# Side-chain requirements of a minibinder against a Flavobacteriaceae GIY-YIG domain-containing protein

A surface that mixes exposed hydrophobic side chains with charged groups poses a double problem: a binder must cover the former without stripping water from the latter and leaving them unpaired. The site studied here, on a GIY-YIG domain-containing protein from Flavobacteriaceae, was of this kind. All structures and binding effects were computed, not measured, and may be mistaken.

Target sequence, possibly one domain of the protein: MNIEKILESPWYTIKMDLERIKDILKEVPRKPGLYNILTSTPKEVLEEIHLRKDPKHYNISNKIKNTNKLPENLRIRQKENDEYVVYSGHSYCLRQRASEHFKGSKGTACLAIYQLEELKDYEWTFQYLDLSKIHNYEDSKLFRVCLEQFYRTKIGWPILCDQ

Starting binder, 68 residues: MSFSLFSFGSKSDEEQEEEVFERLLKRAKDSDDDDDDDDGEITEEQVEFARSMVKQMREAAARRLQEQ

Here is the predicted structure of the unmutated complex.
């Protein structure tokens, strides 16, 4: 199994929209995968988000501070005028994970983007790779962690990925 | 100016692969990561396959370093 070839498989792109979120999430499969979250939100806006109602929801400013401790050449160097990758991850269920990141889920480690008034007016995009479509791939968390970490070495660590 | 999961230097390829594998294994067992699913026990077959993945990761990182 060639991991570089796995990562070259088709990625799907979905523009997120809070008003249509329930219908949009139905387009995301209930399958294991890798994903990217992109935003048009300026970095300085993200740096000021310090408080979360749910302590399991990511402290965005702390994530950025921790990622800033990484060597500069490890961090993502995307020059996106409109949108850039802020987070890359893995999940056993892409639809559930997209819902957690965008709508939020109590007691779940996630971004809960649309619970943050500061973020609602910016563009957000969910990109995913459906691993269930990879021939001879038997999914496991160990394999997804390997693929995720390799993917991050390929693109650089997004600003909200501190591991 | 290259950073990698792998520490190219005096360590053998096998030692580098083992170090990275152990780190990724620990991460897969950690309950506070991006995925809250617990697959249960990690089998020897899964370990062997993941070690093959780590070898491929090291080889790709080595090629990337040469291209810089």
């Amino acid at each position: 199994m060639n991991i570089e070839k796995i990562l070259e498989s088709p990625w799907y792109t979905i523009k997120m929209d809070l008003e249509r979120i329930k219908d949009i999430l139905k387009e995301v499969p209930r399958k294991p995968g890798l994903y990217n979250i992109l935003t048009s939100t300026p970095k300085e806006v993200l740096e000021e988000i310090h408080l979360r109602k749910d302590p399991k929801h990511y402290n965005i400013s702390n994530k950025i501070k921790n990622t800033n401790k990484l060597p500069e050449n490890l961090r993502i160097r995307q020059k996106e005028n409109d949108e850039y990758v802020v987070y890359s991850g893995h999940s056993y269920c892409l639809r559930q994970r997209a819902s957690e990141h965008f709508k939020g889920s109590k007691g779940t480690a996630c971004l809960a983007i649309y619970q943050l008034e500061e973020l609602k007016d910016y563009e957000w995009t969910f990109q995913y790779l459906d691993l269930s479509k990879i021939h001879n791939y038997e999914d496991s968390k160990l394999f997804r962690v390997c693929l995720e970490q390799f993917y991050r070495t390929k693109i650089g660590w997004p600003i909200l990925c501190d591991q | 100016m290259s950073f990698s999961l792998f520490s190219f230097g005096s360590k053998s390829d096998e030692e580098q692969e083992e170090e990275v594998f152990e780190r990724l294994l620990k991460r897969a067992k950690d309950s506070d990561d991006d995925d809250d699913d617990d697959d249960g026990e990690i089998t020897e077959e899964q370990v062997e396959f993941a070690r093959s993945m780590v070898k491929q990761m090291r080889e790709a990182a080595a090629r990337r370093l040469q291209e810089q």

In the starting model, two binder helices lay against the target helix carrying L142, F143, V145 and C146. The aspartate-rich loop between them ran past target R97, K141 and R144. Each candidate was made from the working design, meaning the best so far, and compared with it.

(1) The first candidate, L25F/A28L, enlarged two residues of the binder's first helix that rested on target L142. It was predicted to bind more weakly and was dropped. F25 only grazed L142, while L28 met L142 and formed a backbone hydrogen bond to target K141. Binder D30 and D35 lost their backbone bonds to K141, suggesting that the added bulk displaced the loop.

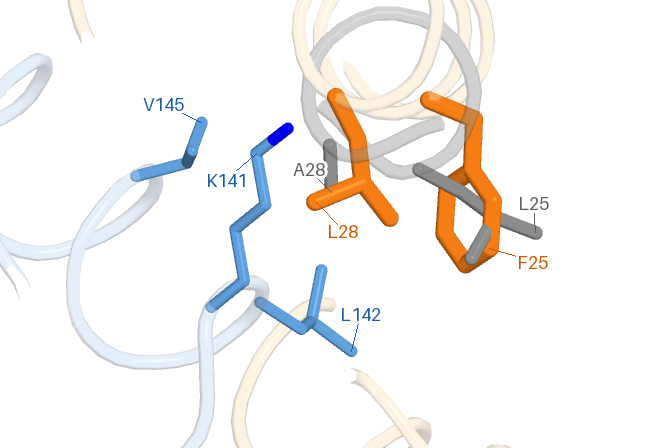
L25F/A28L beside target K141, L142 and V145, with old side chains gray, new ones orange and target residues blue. Only one of the repeated predictions is pictured each time, with dashes for its possible hydrogen bonds; a bond that most other predictions lack is treated as absent in the text.

(2) D35S/D37W altered the loop, where D35 had formed a salt bridge with target R144 and contacted H90, S91, Y92 and K141, and D37 had leaned on target Y92. Predicted binding was essentially unchanged, so the starting design stayed. S35 hydrogen-bonded to target E100, and W37 scarcely reached Y92. Binder D36 took over contacts with Y92 and R144, so a neighboring aspartate may have compensated.

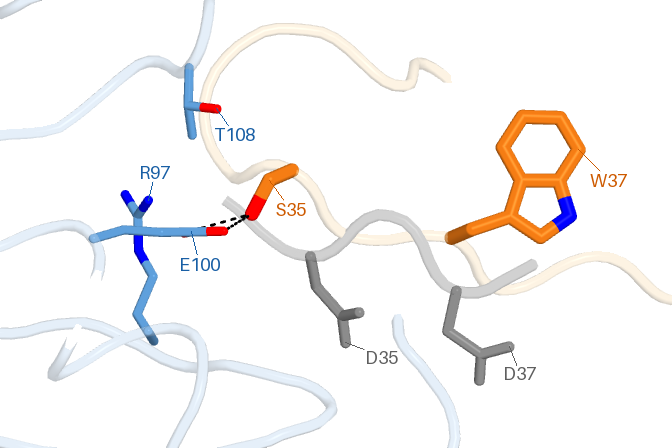
D35S/D37W with target R97, E100 and T108, the old binder overlaid on the new pose.

(3) D34N/Q56D replaced an aspartate bonded to target Y87 and R97 and a glutamine bonded to the backbone of target M1 and I3. The candidate was predicted to bind about as tightly and was not kept. N34 bonded to the backbone of target A109, while D56 made only marginal contact. The original polar bonds apparently added little net benefit, as is common where water competes for them.

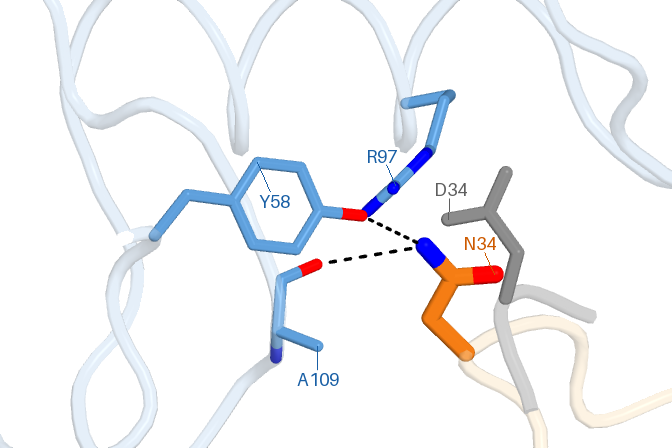
D34N with target Y58, R97 and A109, the old binder superimposed on the new pose.

(4) In D30Q/D39N, both original residues had hydrogen-bonded with target K141, and D39 had also touched target S140. Predicted binding held level, and the swaps were set aside. N39 largely disengaged, but Q30 preserved the bond to K141, plausibly because it came from the binder's backbone and needed no particular side chain.

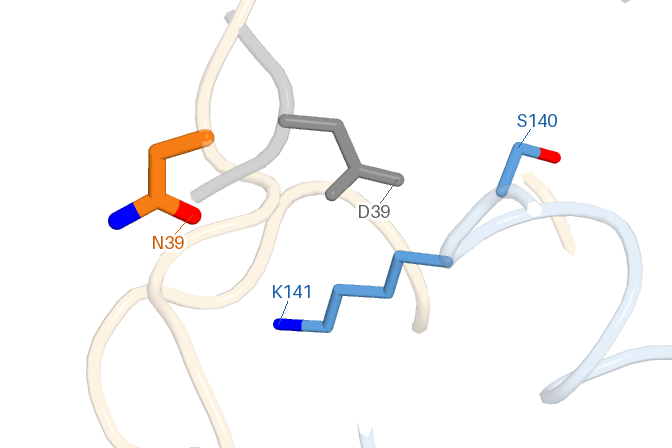
D39N near target S140 and K141.

(5) L24E/D33S changed a leucine seated against target V145, C146 and Q149, and an aspartate that skimmed target A109. Predicted binding was far weaker, and the candidate was discarded. E24 still lay against V145 and C146, and S33 bonded to target K141. The cost of desolvating a carboxylate on a nonpolar patch was the likeliest cause, although the swaps were not tested separately.

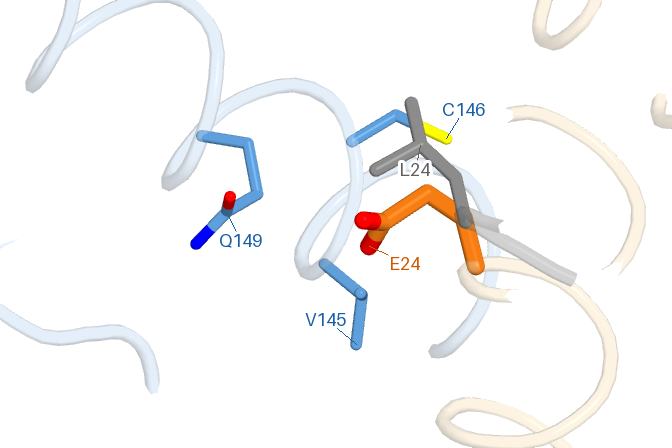
L24E with target V145, C146 and Q149.

(6) M1Q/A28E combined a swap at the binder's first residue, which had no lasting target contact, with one at the alanine on target L142. This candidate was predicted to bind more weakly and was not retained. E28 reached target K141, L142 and V145, but binder D30 lost its bond to K141 and binder L24 left V145. An acid beside a lysine might seem favorable, yet size appeared to matter more.

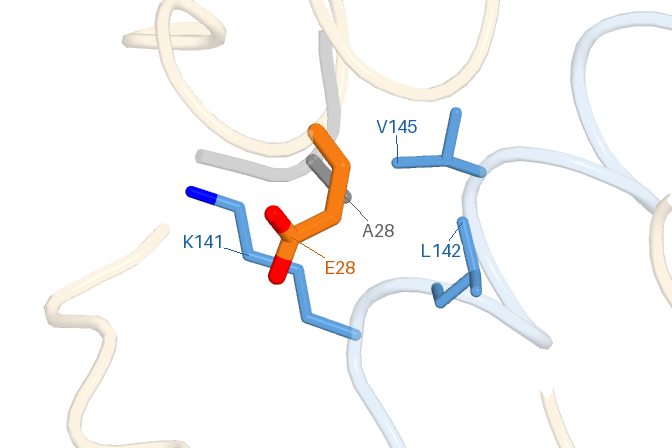
A28E with target K141, L142 and V145.

(7) F3Y/Q46L involved residues that had rested on target L74 and F143, respectively. There was no clear change in predicted binding, and the working design stood. Y3 lay among target N66, K69, L70 and D162, and L46 covered target L142 as well as F143. Binder D39 released target K141, so gains and losses may have cancelled.

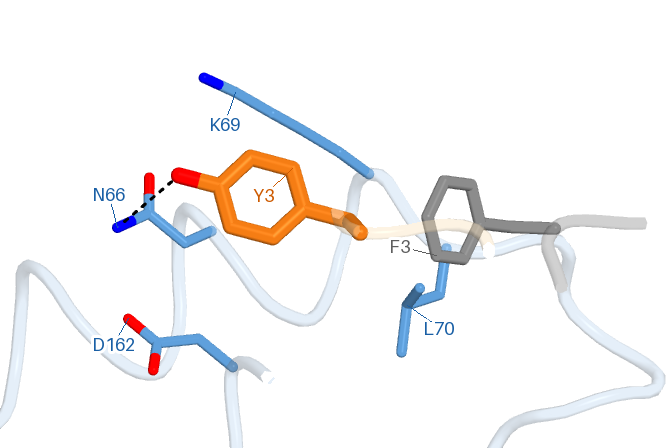
F3Y with target N66, K69, L70 and D162, the old binder aligned to the new pose.

(8) L24G/D34I removed the side chain lying on target V145, C146 and Q149 and replaced the aspartate paired with target R97. The candidate was predicted to bind far more weakly and was rejected. Its position on the target was too uncertain for contacts to be assigned. Glycine offers little nonpolar surface and destabilizes helices, which, together with candidate 5, implicated L24, though I34 may have contributed.

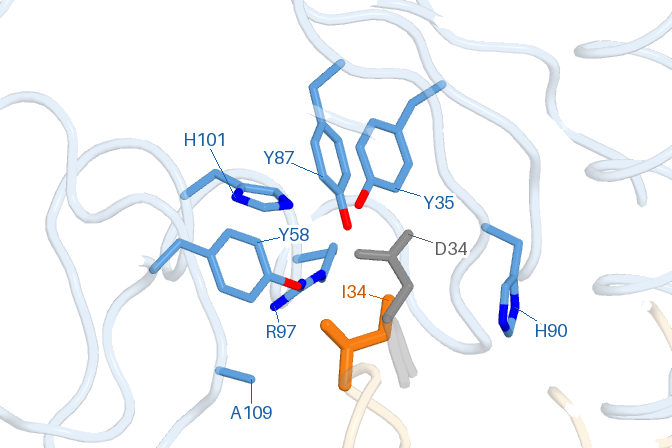
D34I with target Y35, Y58, Y87, H90, R97, H101 and A109.

(9) A60I/R64K lay late in the second helix, where A60 had touched target E4 and F150, and R64 had only brushed target T153 and K154. Predicted binding was stronger, and this became the working design. I60 sat against F150 and T153. K64 touched target L74, bonded to the backbone of T153 and K154, and bonded through its own backbone to target N73. Better nonpolar coverage and pairing with exposed backbone groups probably anchored this end, though neither swap could be credited alone. Elsewhere, binder D34 lost its hydrogen bonds to target Y87 and R97.

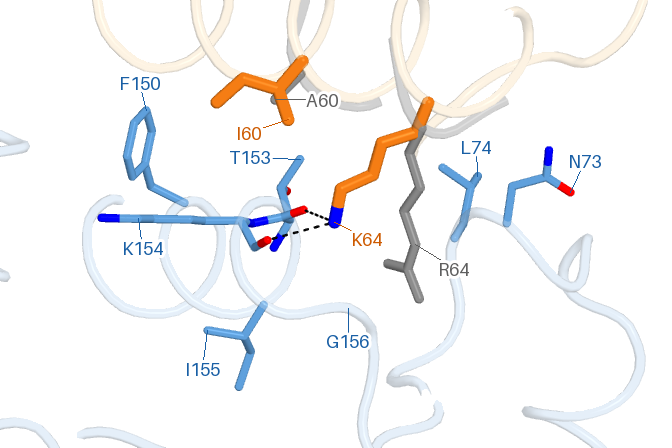
A60I/R64K with target N73, L74, F150, T153, K154, I155 and G156, the old binder overlaid on the new pose.

(10) F6A/D34N changed a phenylalanine with no consistent partner and an aspartate that now only grazed target E100. Predicted binding was comparable, and neither swap was carried forward. Neither new residue engaged the target, suggesting that these positions contributed little in this pose.

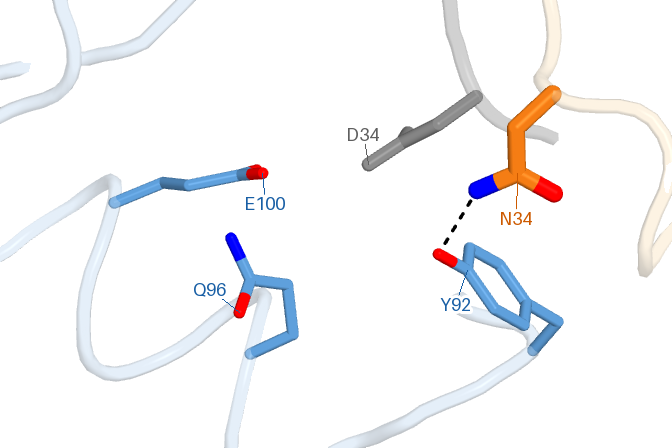
D34N near target Y92, Q96 and E100.

(11) D38F/A61M replaced an unengaged loop aspartate and an alanine at the edge of target L74 and T153. The candidate was predicted to bind about equally well and was set aside. F38 remained free, whereas M61 contacted target L74, T153 and W157. The contacts did not explain why this extra coverage brought no benefit.

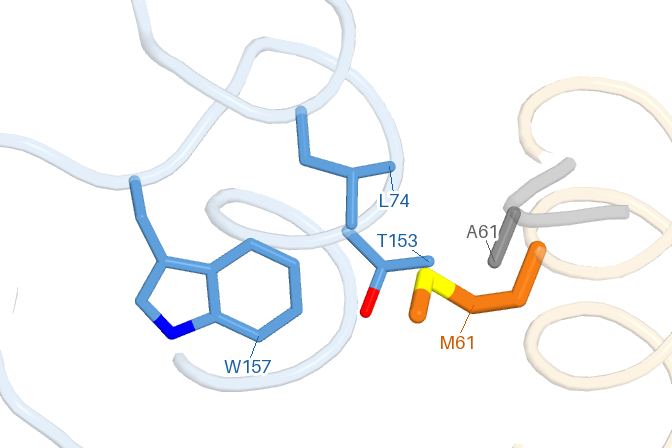
A61M with target L74, T153 and W157.

(12) R27A/D34N removed an arginine that touched target V145 and formed a salt bridge with E148, along with the loop charge near target E100. Predicted binding hardly moved, leaving the working design in place. A27 made only faint contact, and N34 bonded to target Y92. The salt bridge may have been worth little because target R152, a like charge, lay nearby, or new contacts may have offset its loss.

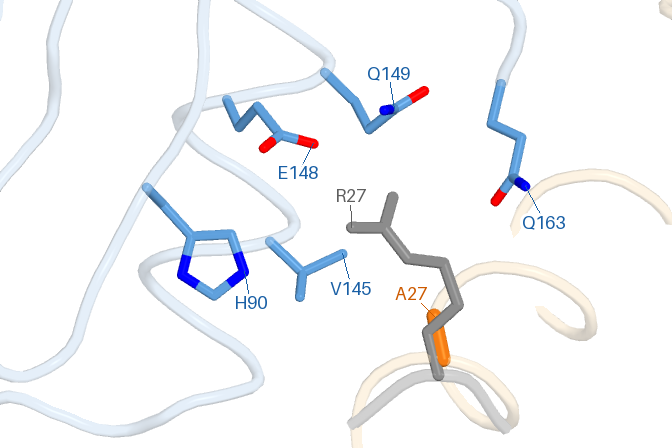
R27A with target H90, V145, E148, Q149 and Q163.

(13) A28Q/A61V enlarged the alanine on target L142 and the one bordering target L74 and T153. Weaker binding was predicted, and the candidate was dropped. Q28 engaged target K141 and L142, and V61 touched L74. Binder D30 again lost its bond to K141, and binder L24 left target V145, a recurrence that pointed to crowding at position 28.

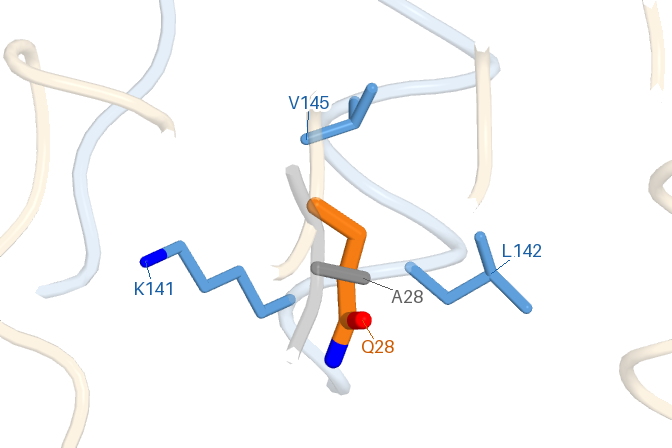
A28Q with target K141, L142 and V145.

(14) D30E/D34L changed the residue whose backbone bonded to target K141 and the one loosely adjoining target E100. Predicted binding stayed much the same, so the swaps were not adopted. E30 kept the backbone bond, as Q30 had, and L34 merely skimmed target Y92. This tolerance of leucine made L24G the likelier source of the loss in candidate 8.

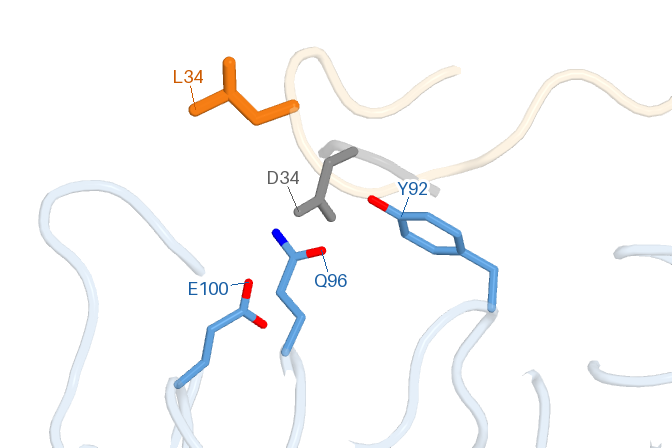
D34L near target Y92, Q96 and E100.

(15) L5Y/A28L replaced residues lying against target W157 and L142, respectively. The candidate was predicted to bind more weakly and was discarded. Y5 kept W157 and added a hydrogen bond to target Q149, while L28 engaged target K141 and L142. As with every enlargement of A28, binder D30 lost its bond to K141, consistent with a size limit regardless of polarity.

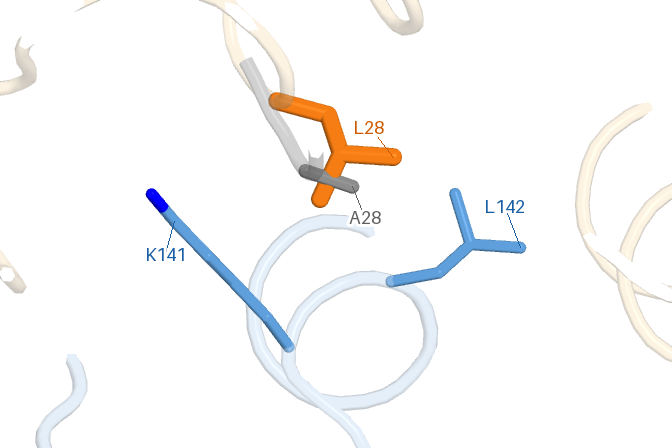
A28L beside target K141 and L142.

(16) Q46E/M53T altered the second helix, where Q46 had touched target F143 and M53 had spanned target I3, C146, L147 and F150. It was predicted to bind more tightly and became the working design. E46 bonded to target S140 and lay against L142 and F143, while T53 retained I3 and C146. Binder I42, E45 and F49 gained contacts with L142, F143 and C146, respectively. The shorter threonine may have let the helix settle closer, although both swaps could have contributed.

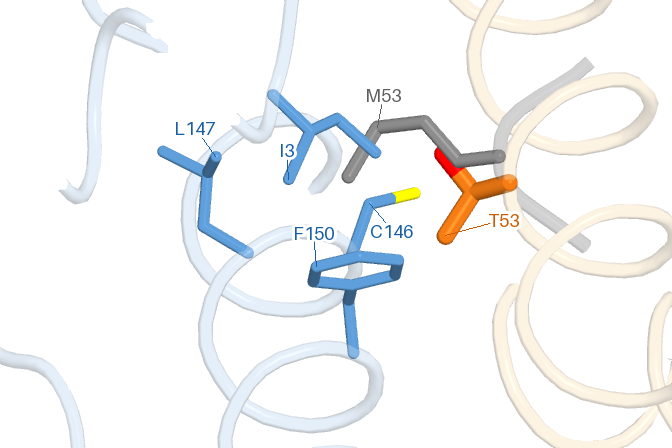
M53T with target I3, C146, L147 and F150.

(17) E46Q/A61I reverted the glutamate contacting target S140, L142 and F143 and enlarged the alanine near target L74 and T153. Predicted binding was similar, and the working design was retained. Q46 kept S140 and F143, and I61 met L74 and T153. The charge at position 46 thus seemed dispensable, hinting that M53T had mattered more, unless I61 masked a loss.

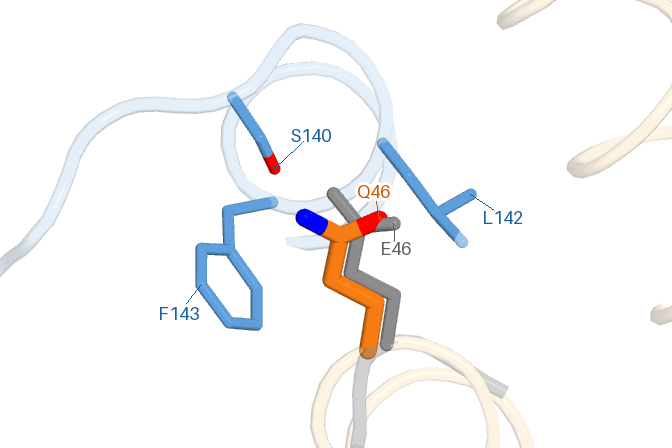
E46Q with target S140, L142 and F143.

The best design overall was candidate 16, which carried Q46E/M53T/A60I/R64K. It was predicted to bind far more tightly than the starting design, and its interface was modelled with confidence.

Final binder: MSFSLFSFGSKSDEEQEEEVFERLLKRAKDSDDDDDDDDGEITEEEVEFARSTVKQMREIAARKLQEQ

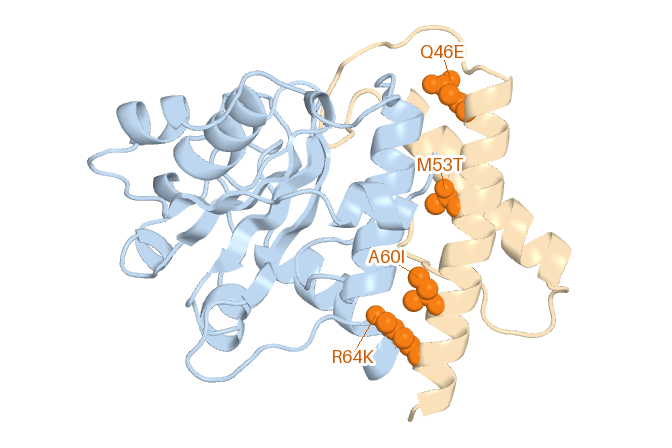
The final complex, with the target pale blue, the binder pale orange and side chains that differ from the start as orange spheres.

In the binder's first helix, the predictions favored a hydrophobic leucine at position 24, against target V145 and Q149, and a small alanine at 28, against target L142. In the second helix, they favored a compact threonine at 53 beside target I3 and C146, with glutamate or glutamine at 46 bonding to target S140. Farther along, they favored isoleucine at 60 on target F150 and T153, together with lysine at 64 reaching the backbone of target T153 and K154.

The acidic loop paired with target K56, R97 and R144 in the final model, yet it tolerated many swaps, and its backbone bond from position 30 to target K141 appeared more important than any single charge tested. Extra nonpolar bulk in this loop or at binder position 61 brought no predicted gain. Although every swap was tested alongside another, the predictions argued consistently against an acid or glycine at binder position 24, and against a side chain larger than alanine at 28.